Student: The target is a polymerase beta nucleotidyltransferase domain-containing protein from Actinomycetota, possibly just one domain of it.

Target sequence: MIVVIPGALRGEIIDVLRGAGARFAFLHGSRASGACRPDSDVDVAAWWPGRAPQSFDVLLPPCVDLMVLNHAPLELAGRVALGGVLLFDDDPPARVHWVATTRKIYADELPRIRRSHREFMESMLRGR

Starting minibinder: MSEKEKELIRLAVKLDSIIQILVEKEWDIVDSGDESEEAEKEAETLEEIISELRKILDEVYDKL

Predicted complex (target, then binder):
Amino acid sequence: MIVVIPGALRGEIIDVLRGAGARFAFLHGSRASGACRPDSDVDVAAWWPGRAPQSFDVLLPPCVDLMVLNHAPLELAGRVALGGVLLFDDDPPARVHWVATTRKIYADELPRIRRSHREFMESMLRGR
Amino acid sequence: MSEKEKELIRLAVKLDSIIQILVEKEWDIVDSGDESEEAEKEAETLEEIISELRKILDEVYDKL
């Protein structure tokens, strides 16, 4: 967890997400140094109790990509549960429960997900 | 939910709160712009402690 973003941007992300009703959020993604640039993204994942918004309805700075964990594909949510860096957490028991549950489901489904991806890629190659 | 699972959740919450304190201290160093050798060593020490605590937290999650 060496993902670092400027403090002002971090604070703005937290304020916007809390204002939109998110209960907890993580930094994630492939860019370890995470600088906000016109051509780079800060990957953020957030969770809502009850009804969650669509990502495009949450007005974040342009360099920030939001994943709404409530709707995220298991493969993506699982990676966040395993390696996401916590930004804020207003309900720690709920967040721990979400992480534990998501990790279990992801681990149980991972062999099937990997097989399905391989078969899809093989089908695409044959169907050219 | 079992009493064991409740205890593990409380432990995970506690571990996470400690980790977050250390992460925020590391962010404070980065935000300060202090590039001295002492600041770099402090940040490295924090990363090592955080890494070890996360390994323990992963073990707690494995039991849930």

Tutor: All structures and binding outcomes here are computational estimates, and none has been measured.

Student: How does Ile19→Lys/Leu64→Asp affect the binder's affinity?

Tutor: Predicted affinity falls sharply, leaving no reliable pose. In the starting design, our reference, terminal Leu64 rests on target Ala100 and its backbone hydrogen-bonds to target Lys104. Ile19, in helix 1, has no lasting target contact. Either new charge could be responsible, by removing nonpolar packing or unsettling the binder's fold.

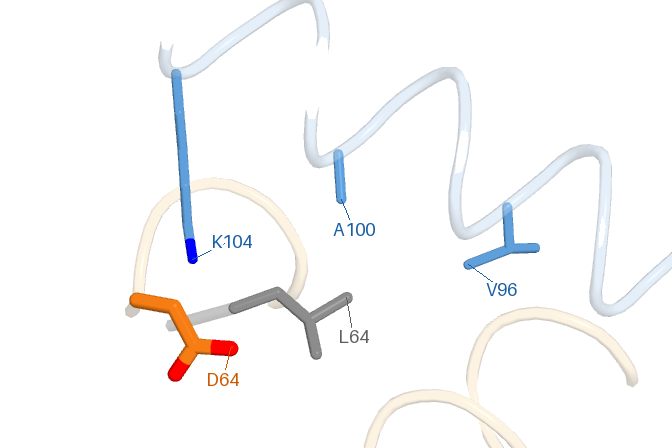
Leu64→Asp overlaid on the earlier pose near target Val96, Ala100 and Lys104, with the old side chain gray, the new one orange and target residues blue. These views use one predicted model apiece and draw its polar contacts as dashes; only those that persist from model to model count as bonds in the text.

Student: Does Met1→Asn/Tyr61→Val impair binding?

Tutor: Yes, severely: the prediction finds no convincing complex. The binder's Met1 only grazes target His97. Tyr61, in helix 2, hydrogen-bonds to target Arg95 and lies against Val96, Val99, Ala100 and Arg103. Valine has neither its reach nor its hydroxyl, making that swap the likelier cause.

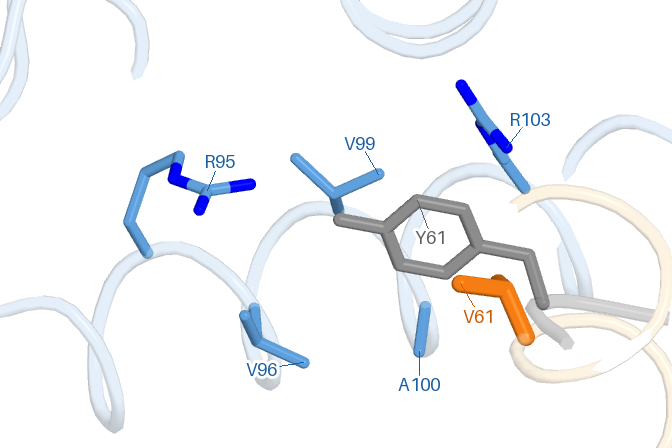
Tyr61→Val beside target Arg95, Val96, Val99, Ala100 and Arg103.

Student: Is Trp27→Val harmful or helpful?

Tutor: Very harmful, apparently, as the modelled pose becomes unreliable. Trp27, in helix 1, sits against target Arg10 and Leu87. Its broad ring can cover both an arginine and a leucine, which little valine probably cannot.

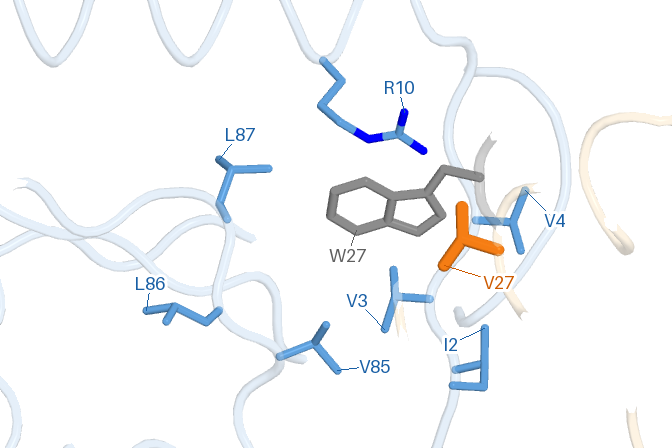
Trp27→Val among target residues including Arg10 and Leu87.

Student: What does Asp31→Glu/Arg54→Lys do to affinity?

Tutor: Nothing discernible in the prediction. In helix 1, Glu31 keeps the hydrogen bond to target Gly7's backbone but loses the salt bridge to Arg10. Position 54, in helix 2, only skims the target either way. Binder Gln20 and Trp27 gain contacts with target Leu86 and Val85 respectively, while binder Val13 leaves target Val96, so gains may offset losses. The reference stays.

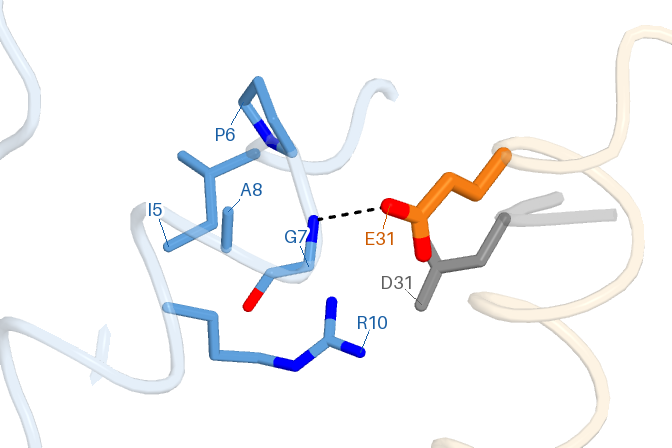
Asp31→Glu near target Gly7 and Arg10.

Student: Does Val23→Leu/Tyr61→Phe weaken binding?

Tutor: Yes, greatly, by prediction; no dependable pose remains. Phenylalanine keeps the ring but lacks the hydroxyl that bonds to target Arg95, suggesting that bond matters. However, helix 1's Val23, though without a steady target contact, also grows and might crowd its neighbours.

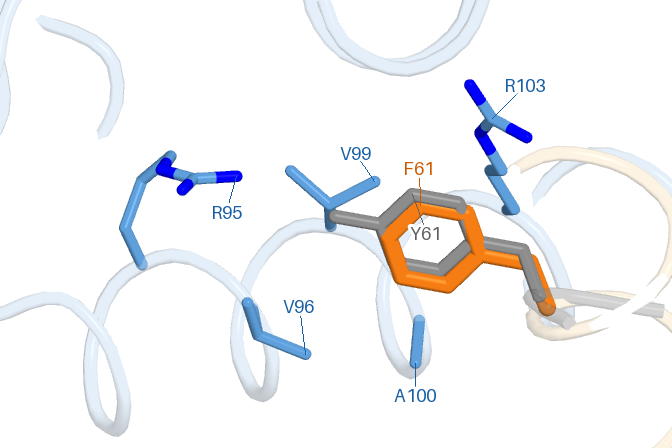
Tyr61→Phe beside target Arg95, Val96, Val99, Ala100 and Arg103.

Student: Does Ala12→Gln/Val13→Leu help or harm?

Tutor: It appears very harmful, with no credible complex modelled. Both helix 1 residues lie against target Val96, and Val13 also meets Pro92. Larger side chains may not fit there, though neither swap can be blamed individually.

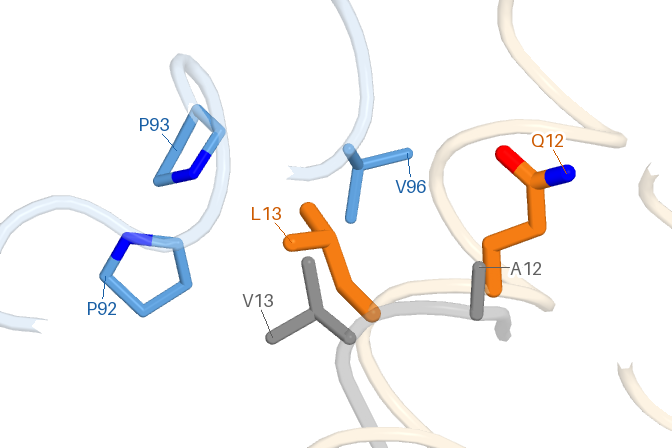
Ala12→Gln/Val13→Leu facing target Pro92, Pro93 and Val96.

Student: How does affinity respond to Ile50→Val/Tyr61→Gln?

Tutor: It is predicted to drop steeply, and the pose becomes uncertain. Ile50, in helix 2, has no persistent target contact. Glutamine can hydrogen-bond but cannot reproduce Tyr61's flat ring against target Val96, Val99 and Ala100, so polarity alone seems insufficient.

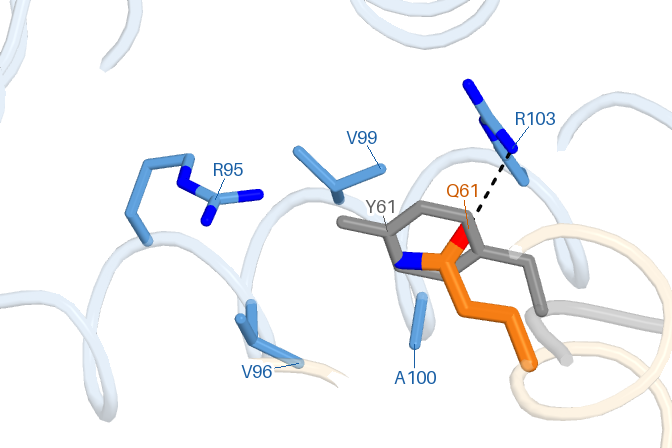
Tyr61→Gln beside target Arg95, Val96, Val99, Ala100 and Arg103.

Student: Is binding impaired by Ala12→Leu/Glu47→Tyr?

Tutor: Yes, predicted binding is plainly weaker. Leu12 still touches target Val96, and Tyr47, in helix 2, settles against target Met1 and Ile2, which glutamate only brushed. These contacts don't explain the decline, though crowding at position 12 would fit its earlier result.

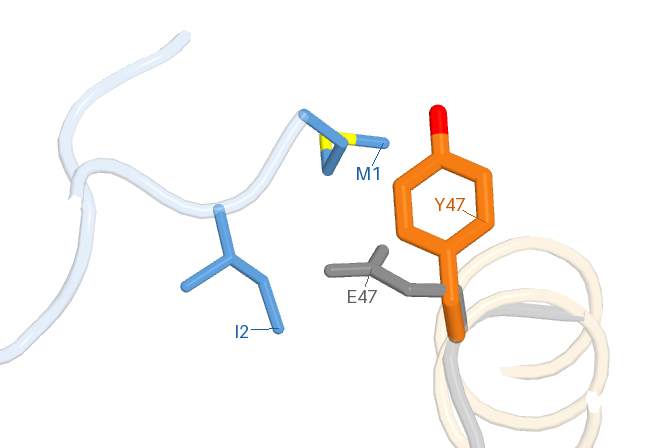
Glu47→Tyr near target Met1 and Ile2.

Student: Is Ile9→Val/Val30→Asp harmful or helpful?

Tutor: Helpful, according to the prediction, and it becomes the reference. Both are in helix 1. The smaller Val9 keeps its contact with target Val96, while Asp30 gives up packing against target Val4 and just grazes Val3. Binder Gln20 gains a hydrogen bond to target Leu86's backbone. The helix may seat better, but neither swap can claim the credit alone.

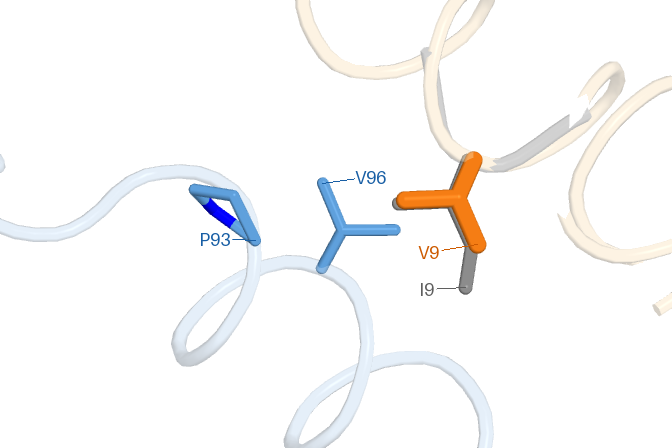
Ile9→Val near target Pro93 and Val96.

Student: What is the effect of Asp31→Glu/Tyr61→Leu on affinity?

Tutor: A large predicted decrease, without a trustworthy pose. Glu31 was tolerated earlier, so suspicion falls on Leu61. It is hydrophobic but offers neither a ring nor a hydrogen bond to target Arg95.

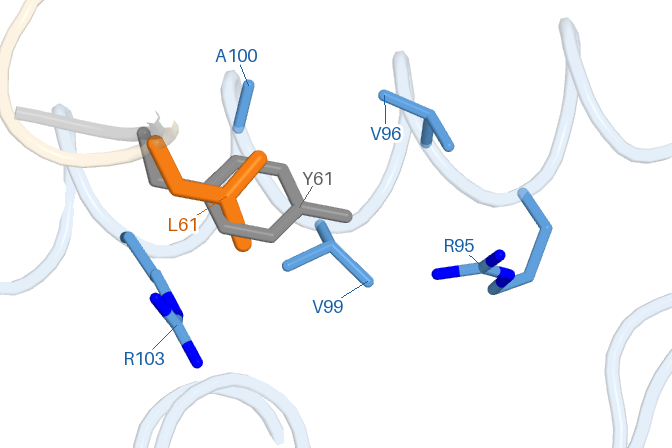
Tyr61→Leu beside target Arg95, Val96, Val99, Ala100 and Arg103.

Student: Does Trp27→Val impair binding in this reference?

Tutor: Yes, badly; the prediction again cannot place the binder with confidence. Here Trp27 covers target Val3 as well as Arg10 and Leu87. The same lone swap failing in both backgrounds marks this tryptophan as a likely anchor.

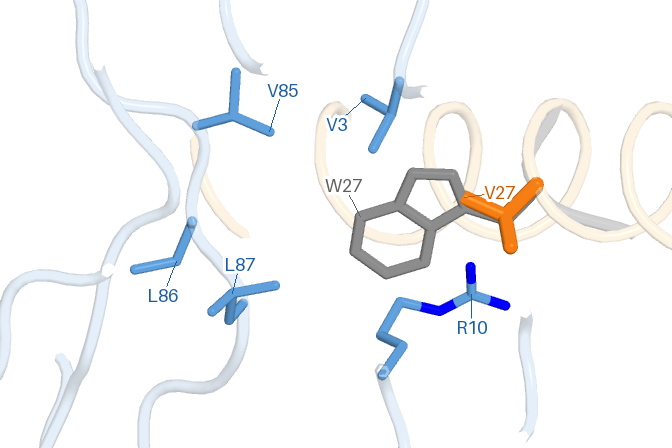
Trp27→Val overlaid on the earlier pose, near target Val3, Arg10 and Leu87.

Student: Does Lys25→Arg/Ala43→Ile hurt or help?

Tutor: It is predicted to help, and both swaps enter the reference. Neither position 25 in helix 1 nor 43 in helix 2 holds a target contact before or after, so the interface offers no explanation. A steadier binder fold is one possibility.

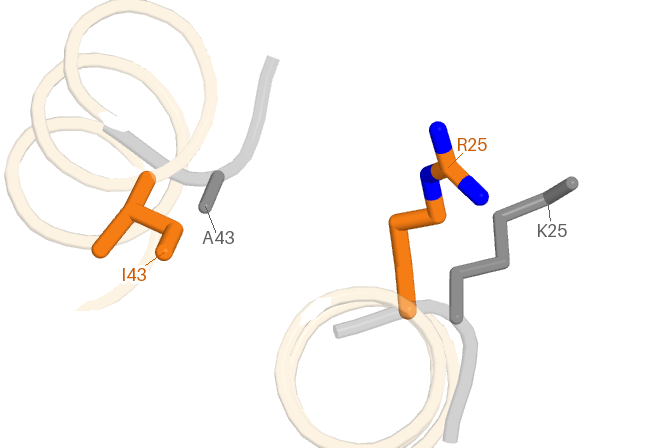
Lys25→Arg/Ala43→Ile, with no target residue close enough to draw.

Student: How does Arg54→Tyr change affinity?

Tutor: Predicted affinity hardly moves, so the reference stands. Arg54 now hydrogen-bonds to target Gly84's backbone, whereas tyrosine only brushes target Ile2 and Val85. That bond seems dispensable.

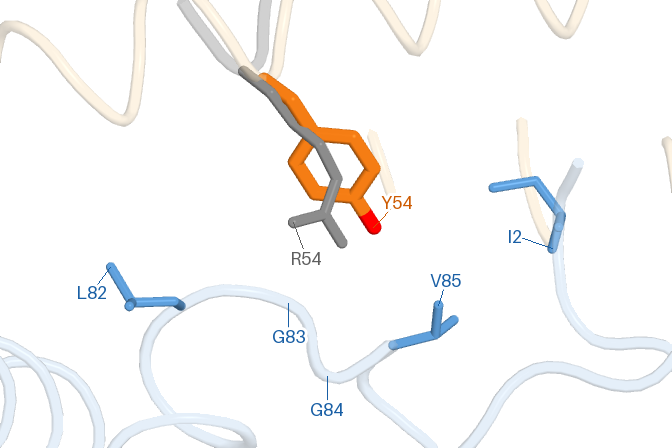
Arg54→Tyr near target Ile2, Gly84 and Val85.

Student: Does Asp31→Asn/Leu64→Phe compromise binding?

Tutor: No, modelled binding is left about the same, and the reference is unchanged. Neutral Asn31 loses the salt bridge to target Arg10, but keeps the Gly7 bond and meets Pro6. Phe64 retains leucine's contacts and adds target Val96. Binder Val9 gains target Pro93, while binder Trp27 loses target Leu87. These exchanges may cancel out.

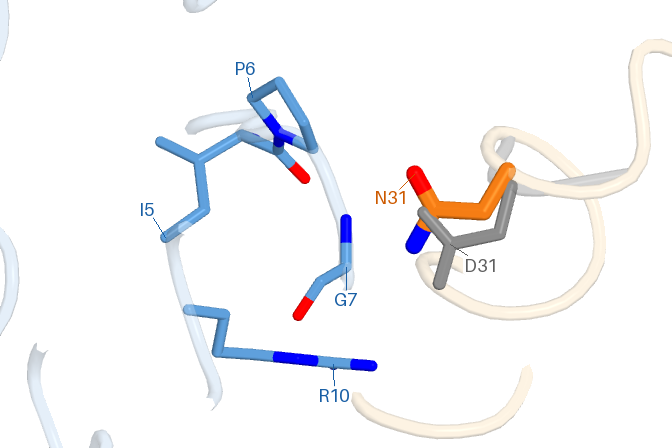
Asp31→Asn near target Pro6, Gly7 and Arg10.

Student: Is Asp62→Glu harmful or helpful?

Tutor: Neither, in the prediction, so it is not kept. This helix 2 position keeps its charge and stays without a stable target contact. Binder Arg54's bond to target Gly84 disappears, again at no apparent cost.

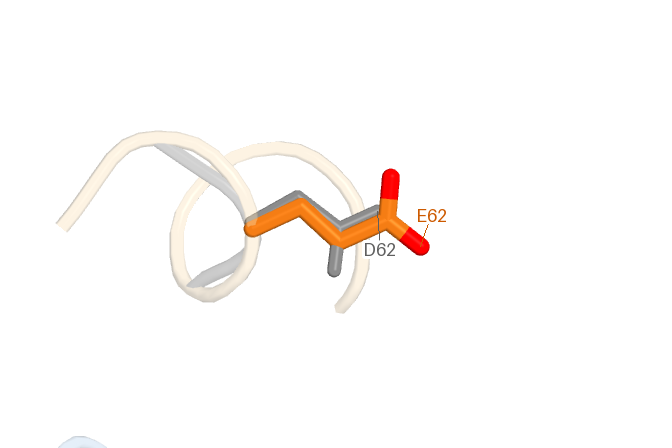
Asp62→Glu, with no target residue close enough to draw.

Student: What happens to affinity with Glu26→Ile?

Tutor: Predicted affinity increases, making this the reference. Position 26, in helix 1, lies against target Ile2 before and after. A branched hydrocarbon probably suits that nonpolar neighbour better than a carboxylate, which prefers water.

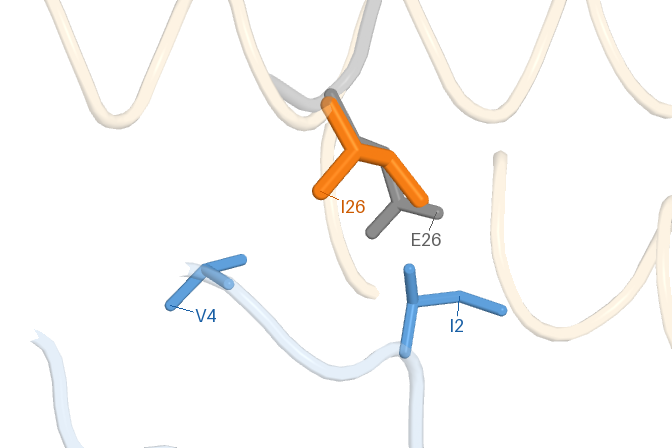
Glu26→Ile near target Ile2 and Val4.

Student: Does Gln20→Trp/Asp58→Trp impair binding?

Tutor: Yes, predicted binding is far weaker. In helix 1, Gln20 lay against target Leu86 and hydrogen-bonded to its backbone; tryptophan meets target Phe88 instead. In helix 2, Trp58 merely rests on target Arg103, where aspartate formed a salt bridge. Binder Asp62 picks up that bridge, but bulk apparently cannot replace the original polar contacts. Either swap could dominate.

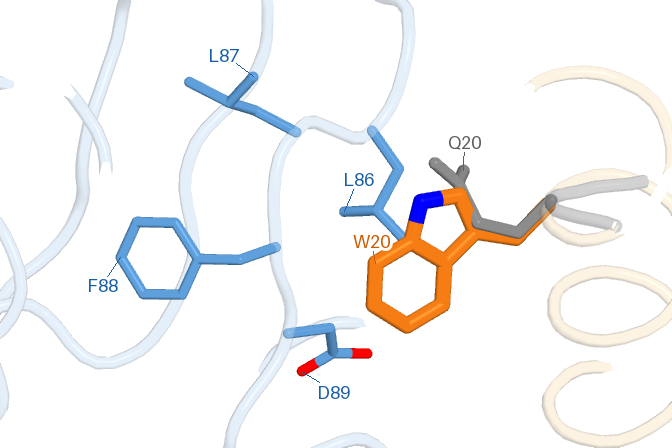
Gln20→Trp near target Leu86, Leu87, Phe88 and Asp89.

Student: Is Asp16→Ile/Ile26→Glu a help or a harm?

Tutor: A major harm, by prediction, with no secure pose. Asp16, in helix 1, lies against target Arg95 and forms a salt bridge that isoleucine cannot make. Restoring Glu26 undoes the previous gain beside target Ile2, but the previous reference had Glu26 and still docked, so losing Asp16 probably explains the collapse.

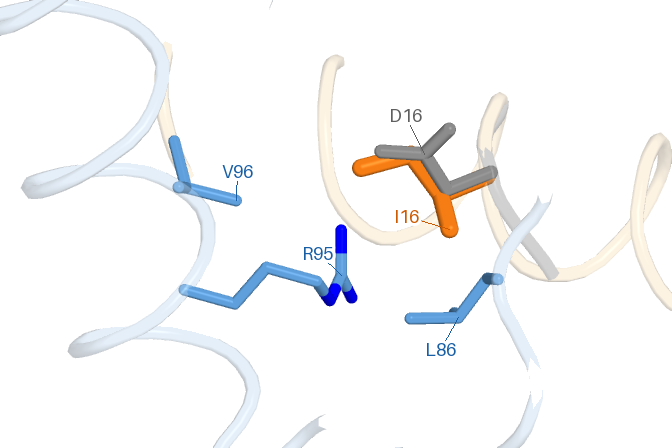
Asp16→Ile near target Leu86, Arg95 and Val96.

Student: Which design comes out best overall?

Tutor: The one carrying Ile9→Val/Lys25→Arg/Glu26→Ile/Val30→Asp/Ala43→Ile. It is predicted to bind far better than the starting design, with a confidently modelled interface.

Final sequence: MSEKEKELVRLAVKLDSIIQILVERIWDIDDSGDESEEAEKEIETLEEIISELRKILDEVYDKL

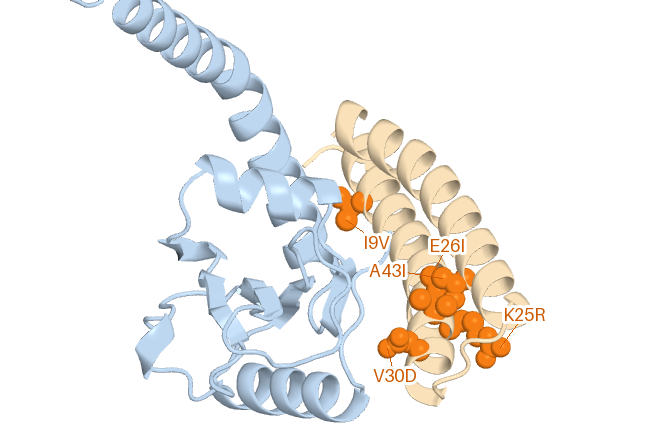
The final complex, with the target pale blue, the binder pale orange and side chains that differ from the start as orange spheres.

Student: So what does this target want from a binder?

Tutor: The predictions favor an aromatic anchor at each of two patches. Binder Trp27 covers target Val4, Arg10, Val85 and Leu87 and hydrogen-bonds to Val3's backbone. Binder Tyr61 lies along the target helix from Arg95 to Arg103, and every replacement fared badly, although always alongside another swap.

Around these, they favor compact residues at binder positions 9, 12 and 13 against target Pro92 and Val96, nonpolar Ile26 against target Ile2, and a hydrophobic residue at 64 against target Ala100. Binder Asp16 and Asp58 pair with target Arg95 and Arg103, while binder Gln20 bonds to target Leu86's backbone. Position 31 tolerates Asp, Glu or Asn, each able to bond to target Gly7, and positions 54 and 62 seem permissive.

The predictions argue against shrinking either anchor, crowding target Val96 from helix 1, or trading the polar contacts at 16, 20 and 58 for hydrophobic bulk.